# Mutating a nanobody against activating signal cointegrator

The target was activating signal cointegrator, possibly just one domain of the protein. The site spanned the strand at I5 to A7, the stretch around N27, the R40 and F42 side chains, and a loop running through F44 and P52.

Target sequence: MTIHIVAIQPDYFQPVLKRERRAVLLNEGDYIKEDFLFIREFVFDDTGKNPPTATGACVAGVITDVYKTGTGDVLLSFDLLFVYSYVLINWGLTRGDLLKLSIYPDFLEELFTAHPHSPVFYAIAYRMIEEADL

Starting nanobody: QVQLQESGGGLVQPGGSLRLSCIASGRIGNNYIVGWFRQVPGKERTFVSGIAQSDDQPYYVNSVKGRFTISRDRAKNTVYLQMNSLKPEDTAVYYCAALNVDTRYAYWGQGTQVTVSS

Predicted starting complex, target first:
């Protein structure tokens, strides 16, 4: 099982975060059914003062289908495992608290919504993926 | 790891054009953004344009929209910046960068000088 990490823009990402879309069209890659897909959101600063910045929001899914188009792009279909959005600082939660809460996907969705830039949420998301044993 | 090599800089008159190239040694993952920054002596490096590796969507800062075009040749592992209608304020060292959105680690090129002067 391989973990694929991809980064996409907000207007493509938001329907996936809202559970409205369960597929993404990407460039060709080494995607295989039953691999794990970790989708990151990032933004550009139109002024150029800030570099491209991850919002901290991400979605984790299991690839259920790989459809290769005639142009070499791939349409990936996936089952949604969880959504990840940043909330830790506003709630005062520790890393240990988040580990205790990892079995509650809806609570994790709320937990991760508010603070998209903390790298500690990525560590939690990777642990939840590993514990899912997909 | 990944090394980035820029080319295509030079001296050009106002209104002229240059095409920058950035060739990567090795595979750049789909969690990266490859793009261009520029730096004027004594000032901070600023973002100019980038392209997401996952879906090839281009991005431009406002000061270059309509004048610059970023593109990618996946077969050659190369990102291009076509710079048209160049102005003296575009004079800078241009750096190619590959930014990892997971770790925020970046690979940087050595830079190429672009000078727009009559």
């Amino acid at each position: 099982m391989t973990i694929h990490i991809v980064a996409i823009q907000p207007d493509y990402f938001q329907p996936v975060l809202k559970r409205e879309r369960r597929a993404v069209l990407l460039n060709e890659g080494d995607y295989i059914k039953e691999d794990f897909l970790f989708i990151r959101e990032f933004v550009f600063d139109d002024t150029g003062k800030n570099p491209p910045t991850a919002t901290g929001a991400c979605v984790a899914g299991v690839i259920t289908d790989v459809y290769k188009t005639g142009t070499g792009d791939v349409l990936l279909s996936f089952d949604l495992l969880f959504v990840y959005s940043y909330v830790l600082i506003n709630w005062g939660l520790t890393r240990g608290d988040l580990l205790k809460l990892s079995i509650y996907p809806d609570f994790l969705e709320e937990l991760f919504t508010a603070h998209p830039h903390s790298p500690v949420f990525y560590a939690i998301a990777y642990r939840m993926i590993e514990e899912a044993d997909l | 790891q990944v090394q980035l090599q820029e080319s295509g800089g030079g001296l050009v008159q106002p209104g002229g054009s240059l095409r920058l190239s950035c060739i990567a040694s090795g595979r750049i993952g789909n969690n990266y953004i490859v793009g261009w920054f520029r730096q004027v002596p004594g000032k901070e490096r600023t973002f100019v344009s980038g392209i997401a590796q996952s879906d090839d969507q281009p991005y431009y800062v406002n000061s270059v929209k309509g004048r610059f075009t970023i593109s990618r040749d996946r077969a050659k592992n190369t990102v291009y910046l076509q710079m048209n209608s160049l102005k003296p304020e575009d004079t800078a060292v241009y750096y190619c960068a590959a930014l990892n959105v997971d770790t925020r680690y970046a690979y940087w090129g050595q830079g190429t000088q672009v000078t727009v002067s009559s």

Nothing was tested at the bench: all structures and effects on binding were model predictions. Residues are numbered sequentially along each chain, not by an antibody scheme, and every mutation is in the binder.

Variant 1. Binding with N30->D, S54->N, D102->W and R104->I was predicted to worsen sharply. No reliable pose emerged. In the starting design, binder N30 and S54 hydrogen-bonded to the backbone of target A7, and D102 formed a salt bridge with target R40, which tryptophan cannot do.

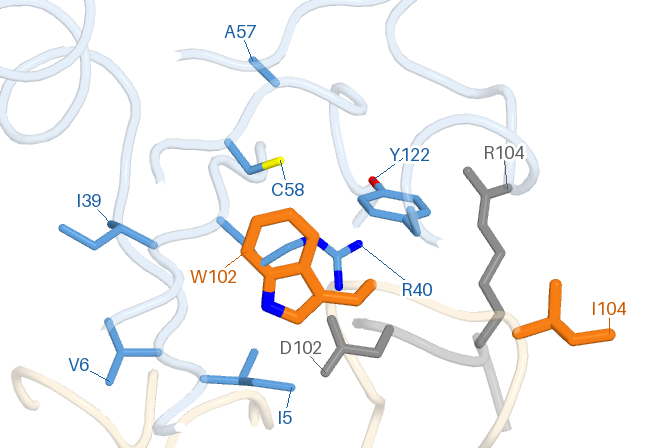
D102->W and R104->I overlaid on the earlier pose near target I5, V6 and R40, with old side chains gray, new ones orange and target residues blue. These views use one predicted model apiece and draw its polar contacts as dashes; the description keeps to bonds found in a majority of the models.

Variant 2. The R27->V, N31->L, V101->Y and D102->V variant was predicted to bind far worse. It also could not be placed with confidence. It removed the acid facing target R40 and put a bulky ring where binder V101 had rested against target A7; either may have hurt.

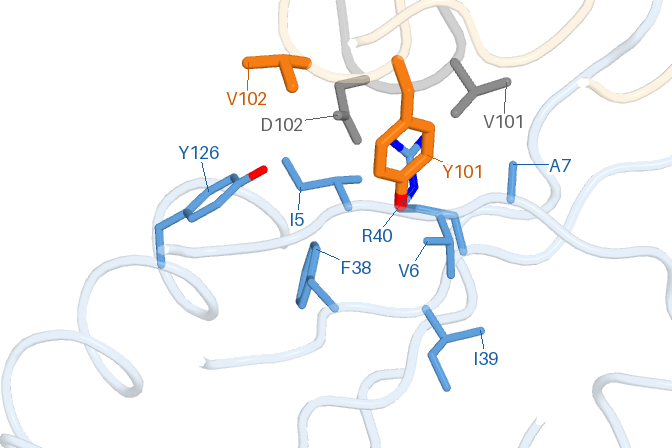
V101->Y and D102->V overlaid on the earlier pose near target I5, A7 and R40.

Variant 3. The expected effect of G50->V and Y59->S on affinity was beneficial. Valine reached target F44, which glycine had only grazed. Serine kept the tyrosine's contact with F44 and added a hydrogen bond to target Q9, as did the backbone of binder Q57. A small polar residue may suit this spot between an aromatic ring and an amide. This became the current lead.

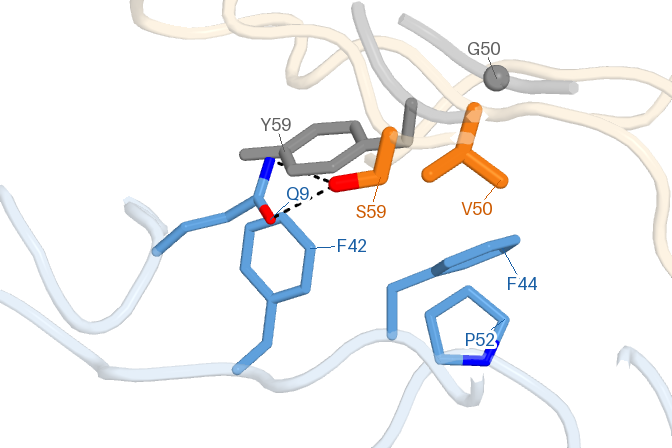
Y59->S and G50->V with target Q9, F42, F44 and P52.

Variant 4. With N30->R and D55->I installed, the nanobody was modelled as a far inferior binder. Isoleucine settled against target I8, Y12 and L26, but arginine traded the asparagine's hold on target V6 and A7 for a bond to the backbone of target E28. Binder S54 lost its bond to A7 too, so new hydrophobic contact apparently did not compensate for loosening that strand.

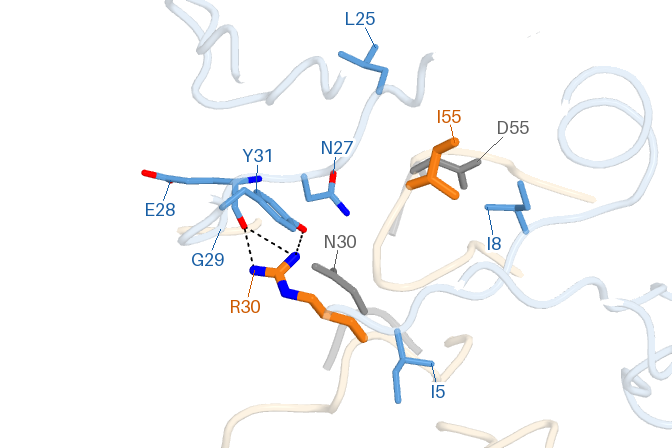
N30->R and D55->I with target I8, L25, E28 and Y31.

Variant 5. Relative to the current lead, P58->A, L99->A, N100->Q and R104->T greatly weakened the predicted association. The model found no dependable pose. Of the four binder residues, only L99 had made a firm contact, with target P52, and alanine may be too short to replace it.

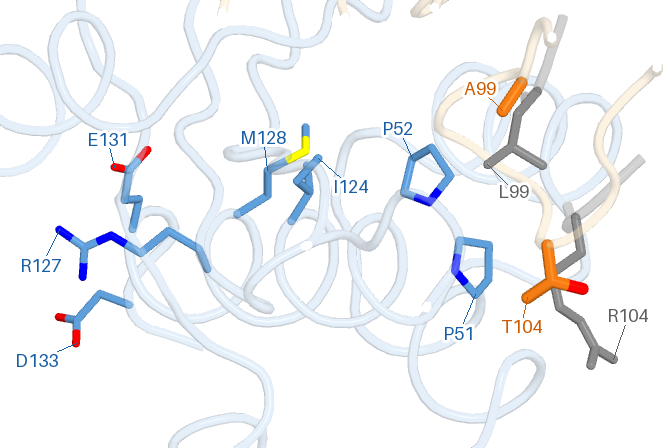
L99->A and R104->T, shown with target residues including P51 and P52.

Variant 6. Computed binding with D56->N and N100->D fell steeply. The pose became uncertain. Binder D56 had hydrogen-bonded to target N27, while N100 had no lasting contact. Asparagine can hydrogen-bond too, so the charge changes or altered loop shapes may have mattered.

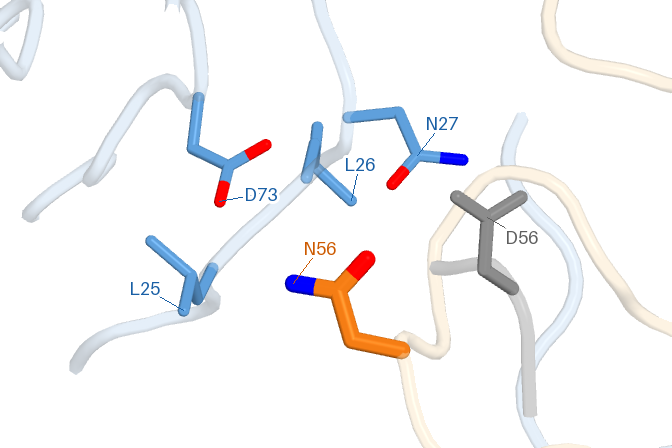
D56->N with target L25, L26, N27 and D73.

Variant 7. The D56->Y, S59->K, L99->N and R104->H variant was expected to bind much more weakly. It gave no trustworthy pose. Binder D56, S59 and L99 had engaged target N27, Q9 and P52 respectively, so there were several possible culprits.

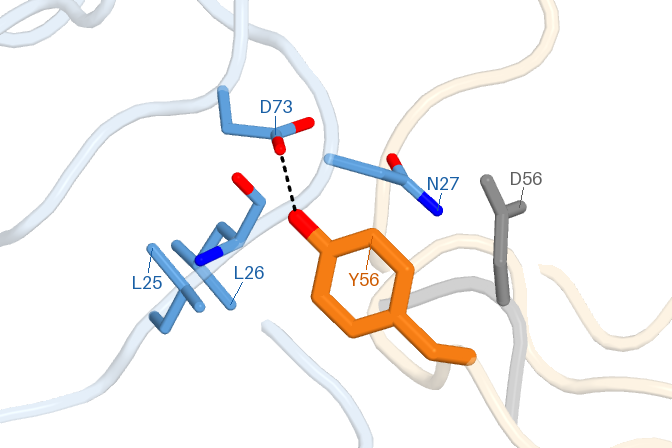
D56->Y with target L25, L26, N27 and D73.

Variant 8. For I33->K and S54->D, the predicted effect on affinity was strongly detrimental. Placement was again unreliable. Binder I33 had lain against target F42 and P52, and S54 against the backbone at A7 and N27. Both mutations brought charge into spots where shedding water would probably be costly.

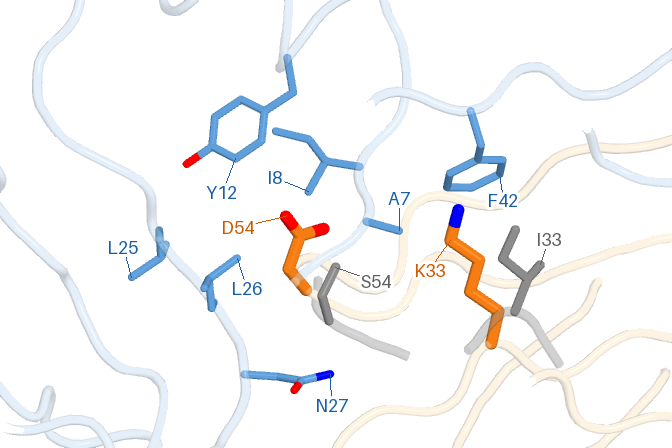
I33->K and S54->D overlaid on the earlier pose near target A7, N27 and F42.

Variant 9. Carrying D55->L and S59->N, the design was predicted to be a much poorer binder. Leucine gained contact with target Y12 and L25, and asparagine preserved the serine's contacts. However, binder S54 and D56 lost their hydrogen bonds to target N27, suggesting that CDR2 had shifted.

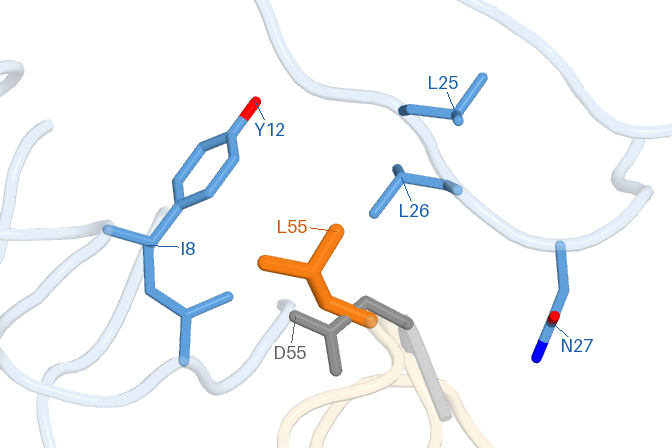
D55->L with target I8, Y12, L25, L26 and N27.

Variant 10. Against the current lead, N30->S, N31->D, V50->G and D55->N greatly strengthened the modelled association. Binder S30 gave up a bond to target Y31 but gained one to the backbone of target I5, while keeping V6 and A7. Binder D31 paired backbone to backbone with I5, and N55 rested on target L26, which aspartate had only brushed. Restoring glycine gave up the valine's contact with target F44. A snugger fit along the strand plausibly helped, though no mutation was isolated. This became the current lead, with S59 retained.

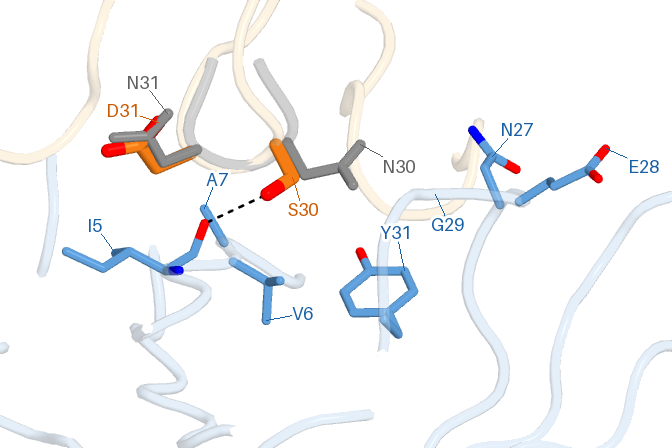
N30->S and N31->D with target I5, V6, A7 and Y31.

Variant 11. Binding with S30->V, I33->V, A52->N and Q57->H was predicted to worsen. Binder N52 and H57 hydrogen-bonded to target A7 and Q9, and V33 still met target F42 and P52. But V30 lacked the serine's bonds to the target strand, and binder D31 left target I5 for R40 and H115. Losing that strand pairing was a likely cost.

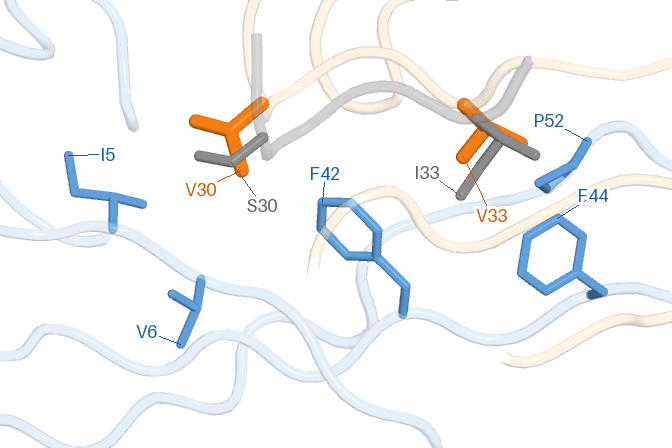
S30->V and I33->V near target I5, V6, F42 and P52, with the old binder overlaid on the new pose.

Variant 12. The R27->G and P58->A variant was computed to bind far worse. Glycine erased the salt bridge between binder R27 and target D30. Position 58 hardly met the target either way, but neighboring S59 lost its bond to target Q9. Both mutations may also have made their loops more flexible.

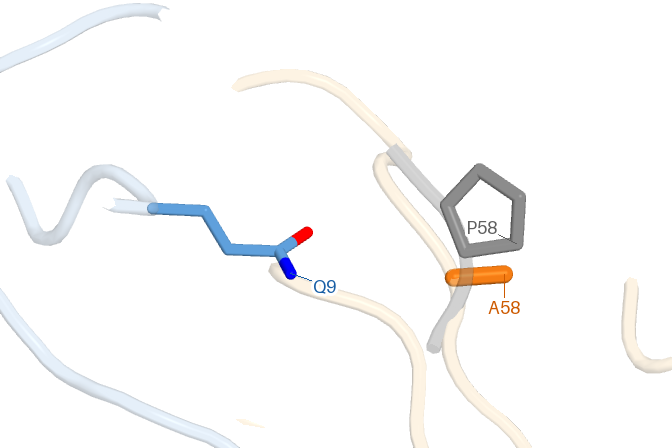
P58->A beside target Q9.

Variant 13. The modelled effect of N55->S and V101->M on affinity was severely detrimental. Serine lost the contact with target L26. Methionine reached target R40 but gave up the valine's contacts with target A7 and T53 and its backbone bond to A54. Binder S30 also slipped off target V6 and A7, perhaps displaced indirectly by the longer side chain.

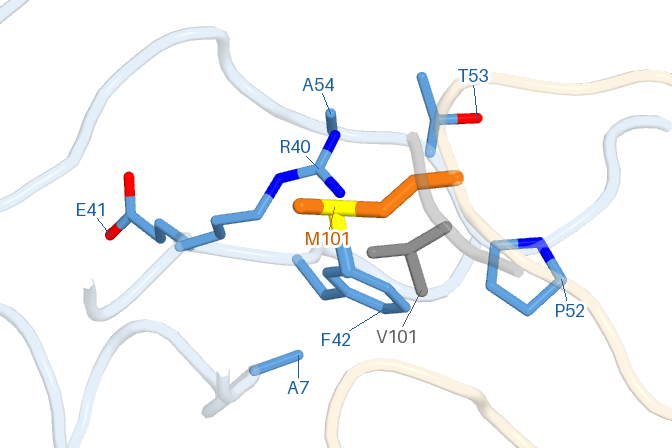
V101->M with target A7, R40, F42, T53 and A54.

Variant 14. With S54->K and S59->I in place, the nanobody was expected to be a far weaker binder. Lysine reached target Y31 but lost the bond to target A7, and isoleucine touched target Q9 without hydrogen-bonding. Binder S30 and D31 both lost their backbone pairing with the target strand, possibly crowded by the lysine.

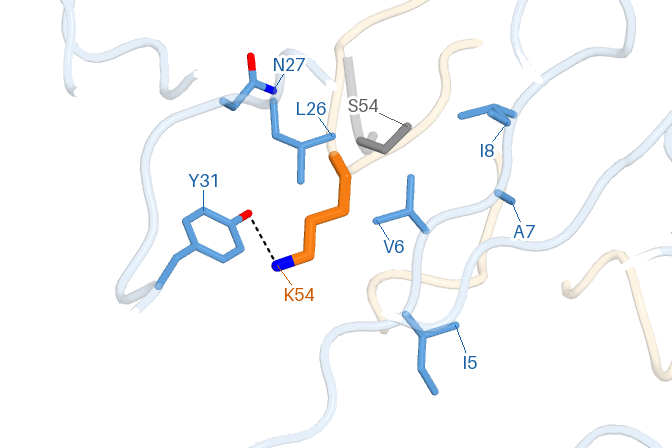
S54->K with target V6, A7, N27 and Y31.

Variant 15. Compared with the current lead, D31->N, S54->T, D56->E and D102->L sharply weakened the predicted association. No convincing pose was found. Three changes were conservative, though at residues bonded to target I5, A7 and N27. Leucine could not reproduce the polar bonds from binder D102 to target R40 and H115.

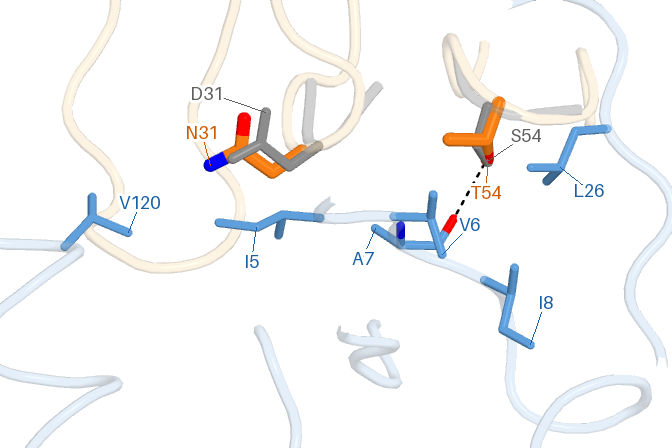
S54->T and D31->N with target I5, V6, A7 and L26.

Variant 16. Predicted binding with S54->Y and N55->M dropped heavily. Tyrosine contacted target I8, Q9 and Y12, and methionine met Y12 and L25. These replaced the serine's bonds to target A7 and N27 and the asparagine's contact with L26, while binder S59 lost its bond to Q9. This turn of CDR2 seemed to tolerate bulk poorly.

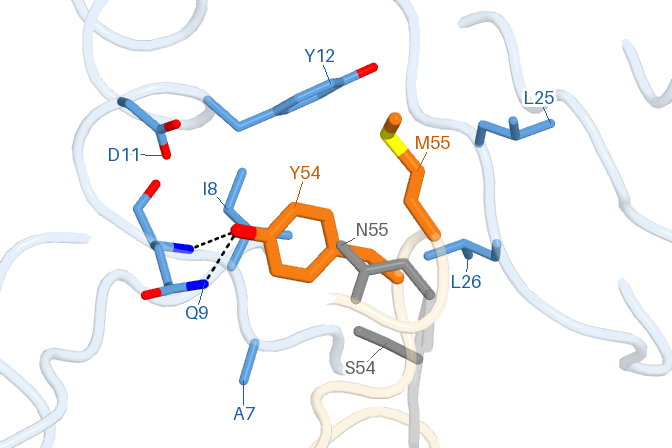
S54->Y and N55->M with target I8, Q9, Y12, L25 and L26.

Variant 17. The L99->Q, V101->T, D102->S and R104->F variant was modelled to bind far worse. Binder Q99 hydrogen-bonded to the backbone of target P52, and T101 and S102 to target R40. These bonds apparently could not replace the salt bridge or the nonpolar contacts of leucine and valine with target P52, A7 and F42.

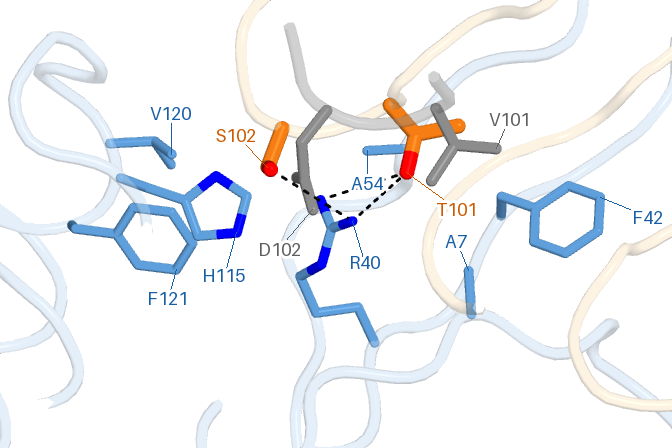
V101->T and D102->S with target A7, R40, F42, H115 and F121.

Variant 18. For Q53->E and P58->T, the expected effect on affinity was detrimental. Glutamate kept the backbone bond to target N27, and threonine, like proline, only skimmed the target. Their own contacts did not explain the result, though binder S59 again lost its bond to target Q9.

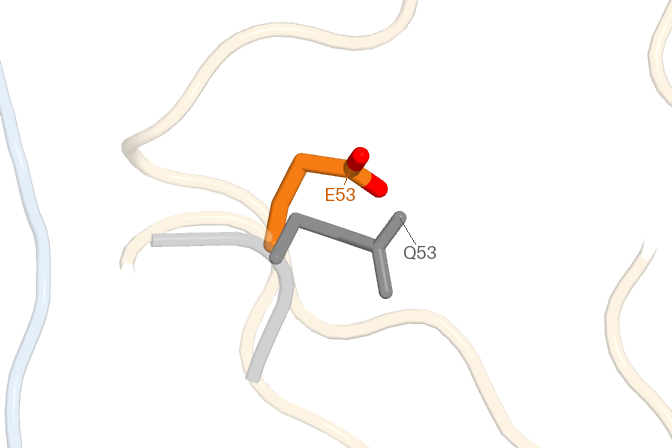
The binder's Q53->E mutation, with no target residue near enough to be drawn.

The best design overall was variant 10, predicted to bind far better than the start and with a confidently modelled interface. It carried N30->S, N31->D, D55->N and Y59->S.

Final nanobody: QVQLQESGGGLVQPGGSLRLSCIASGRIGSDYIVGWFRQVPGKERTFVSGIAQSNDQPSYVNSVKGRFTISRDRAKNTVYLQMNSLKPEDTAVYYCAALNVDTRYAYWGQGTQVTVSS

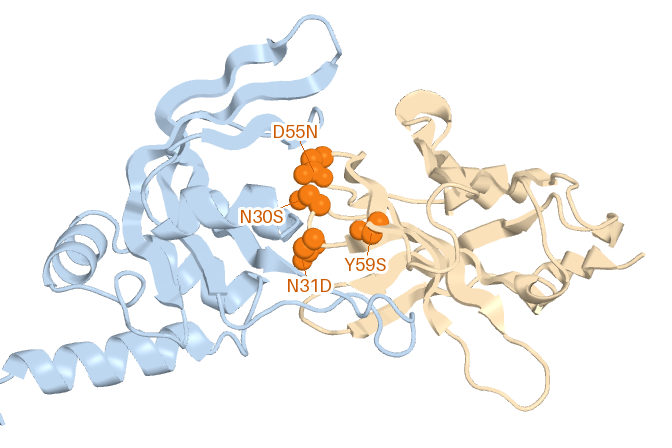
The final complex, with the target pale blue, the binder pale orange and side chains that differ from the start as orange spheres.

Because mutations always came in groups, preferences at single positions remain inferences. The predictions favored a binder that hydrogen-bonds closely along target I5 to A7, using small polar residues at binder S30, D31 and S54. They also favored keeping target N27 engaged by binder Q53, S54, D56 and R74, with neutral N55 against target L26 and small S59 bonded to target Q9.

The target's nonpolar patch at F42, F44, P51 and P52 was best matched by hydrophobic binder residues: I33, F37, F47, L99 and V101. The favored charge pairs were binder R27 with target D30, binder R74 with target D73, and binder D102 with target R40.

The predictions argued against enlarging binder positions 30 and 54, putting large hydrophobes at 55, adding charge at 33, making 99 and 101 polar, or replacing D56, P58 or D102. Extra contacts generally did not pay when the hydrogen bonds to the target's strand or to N27 were lost.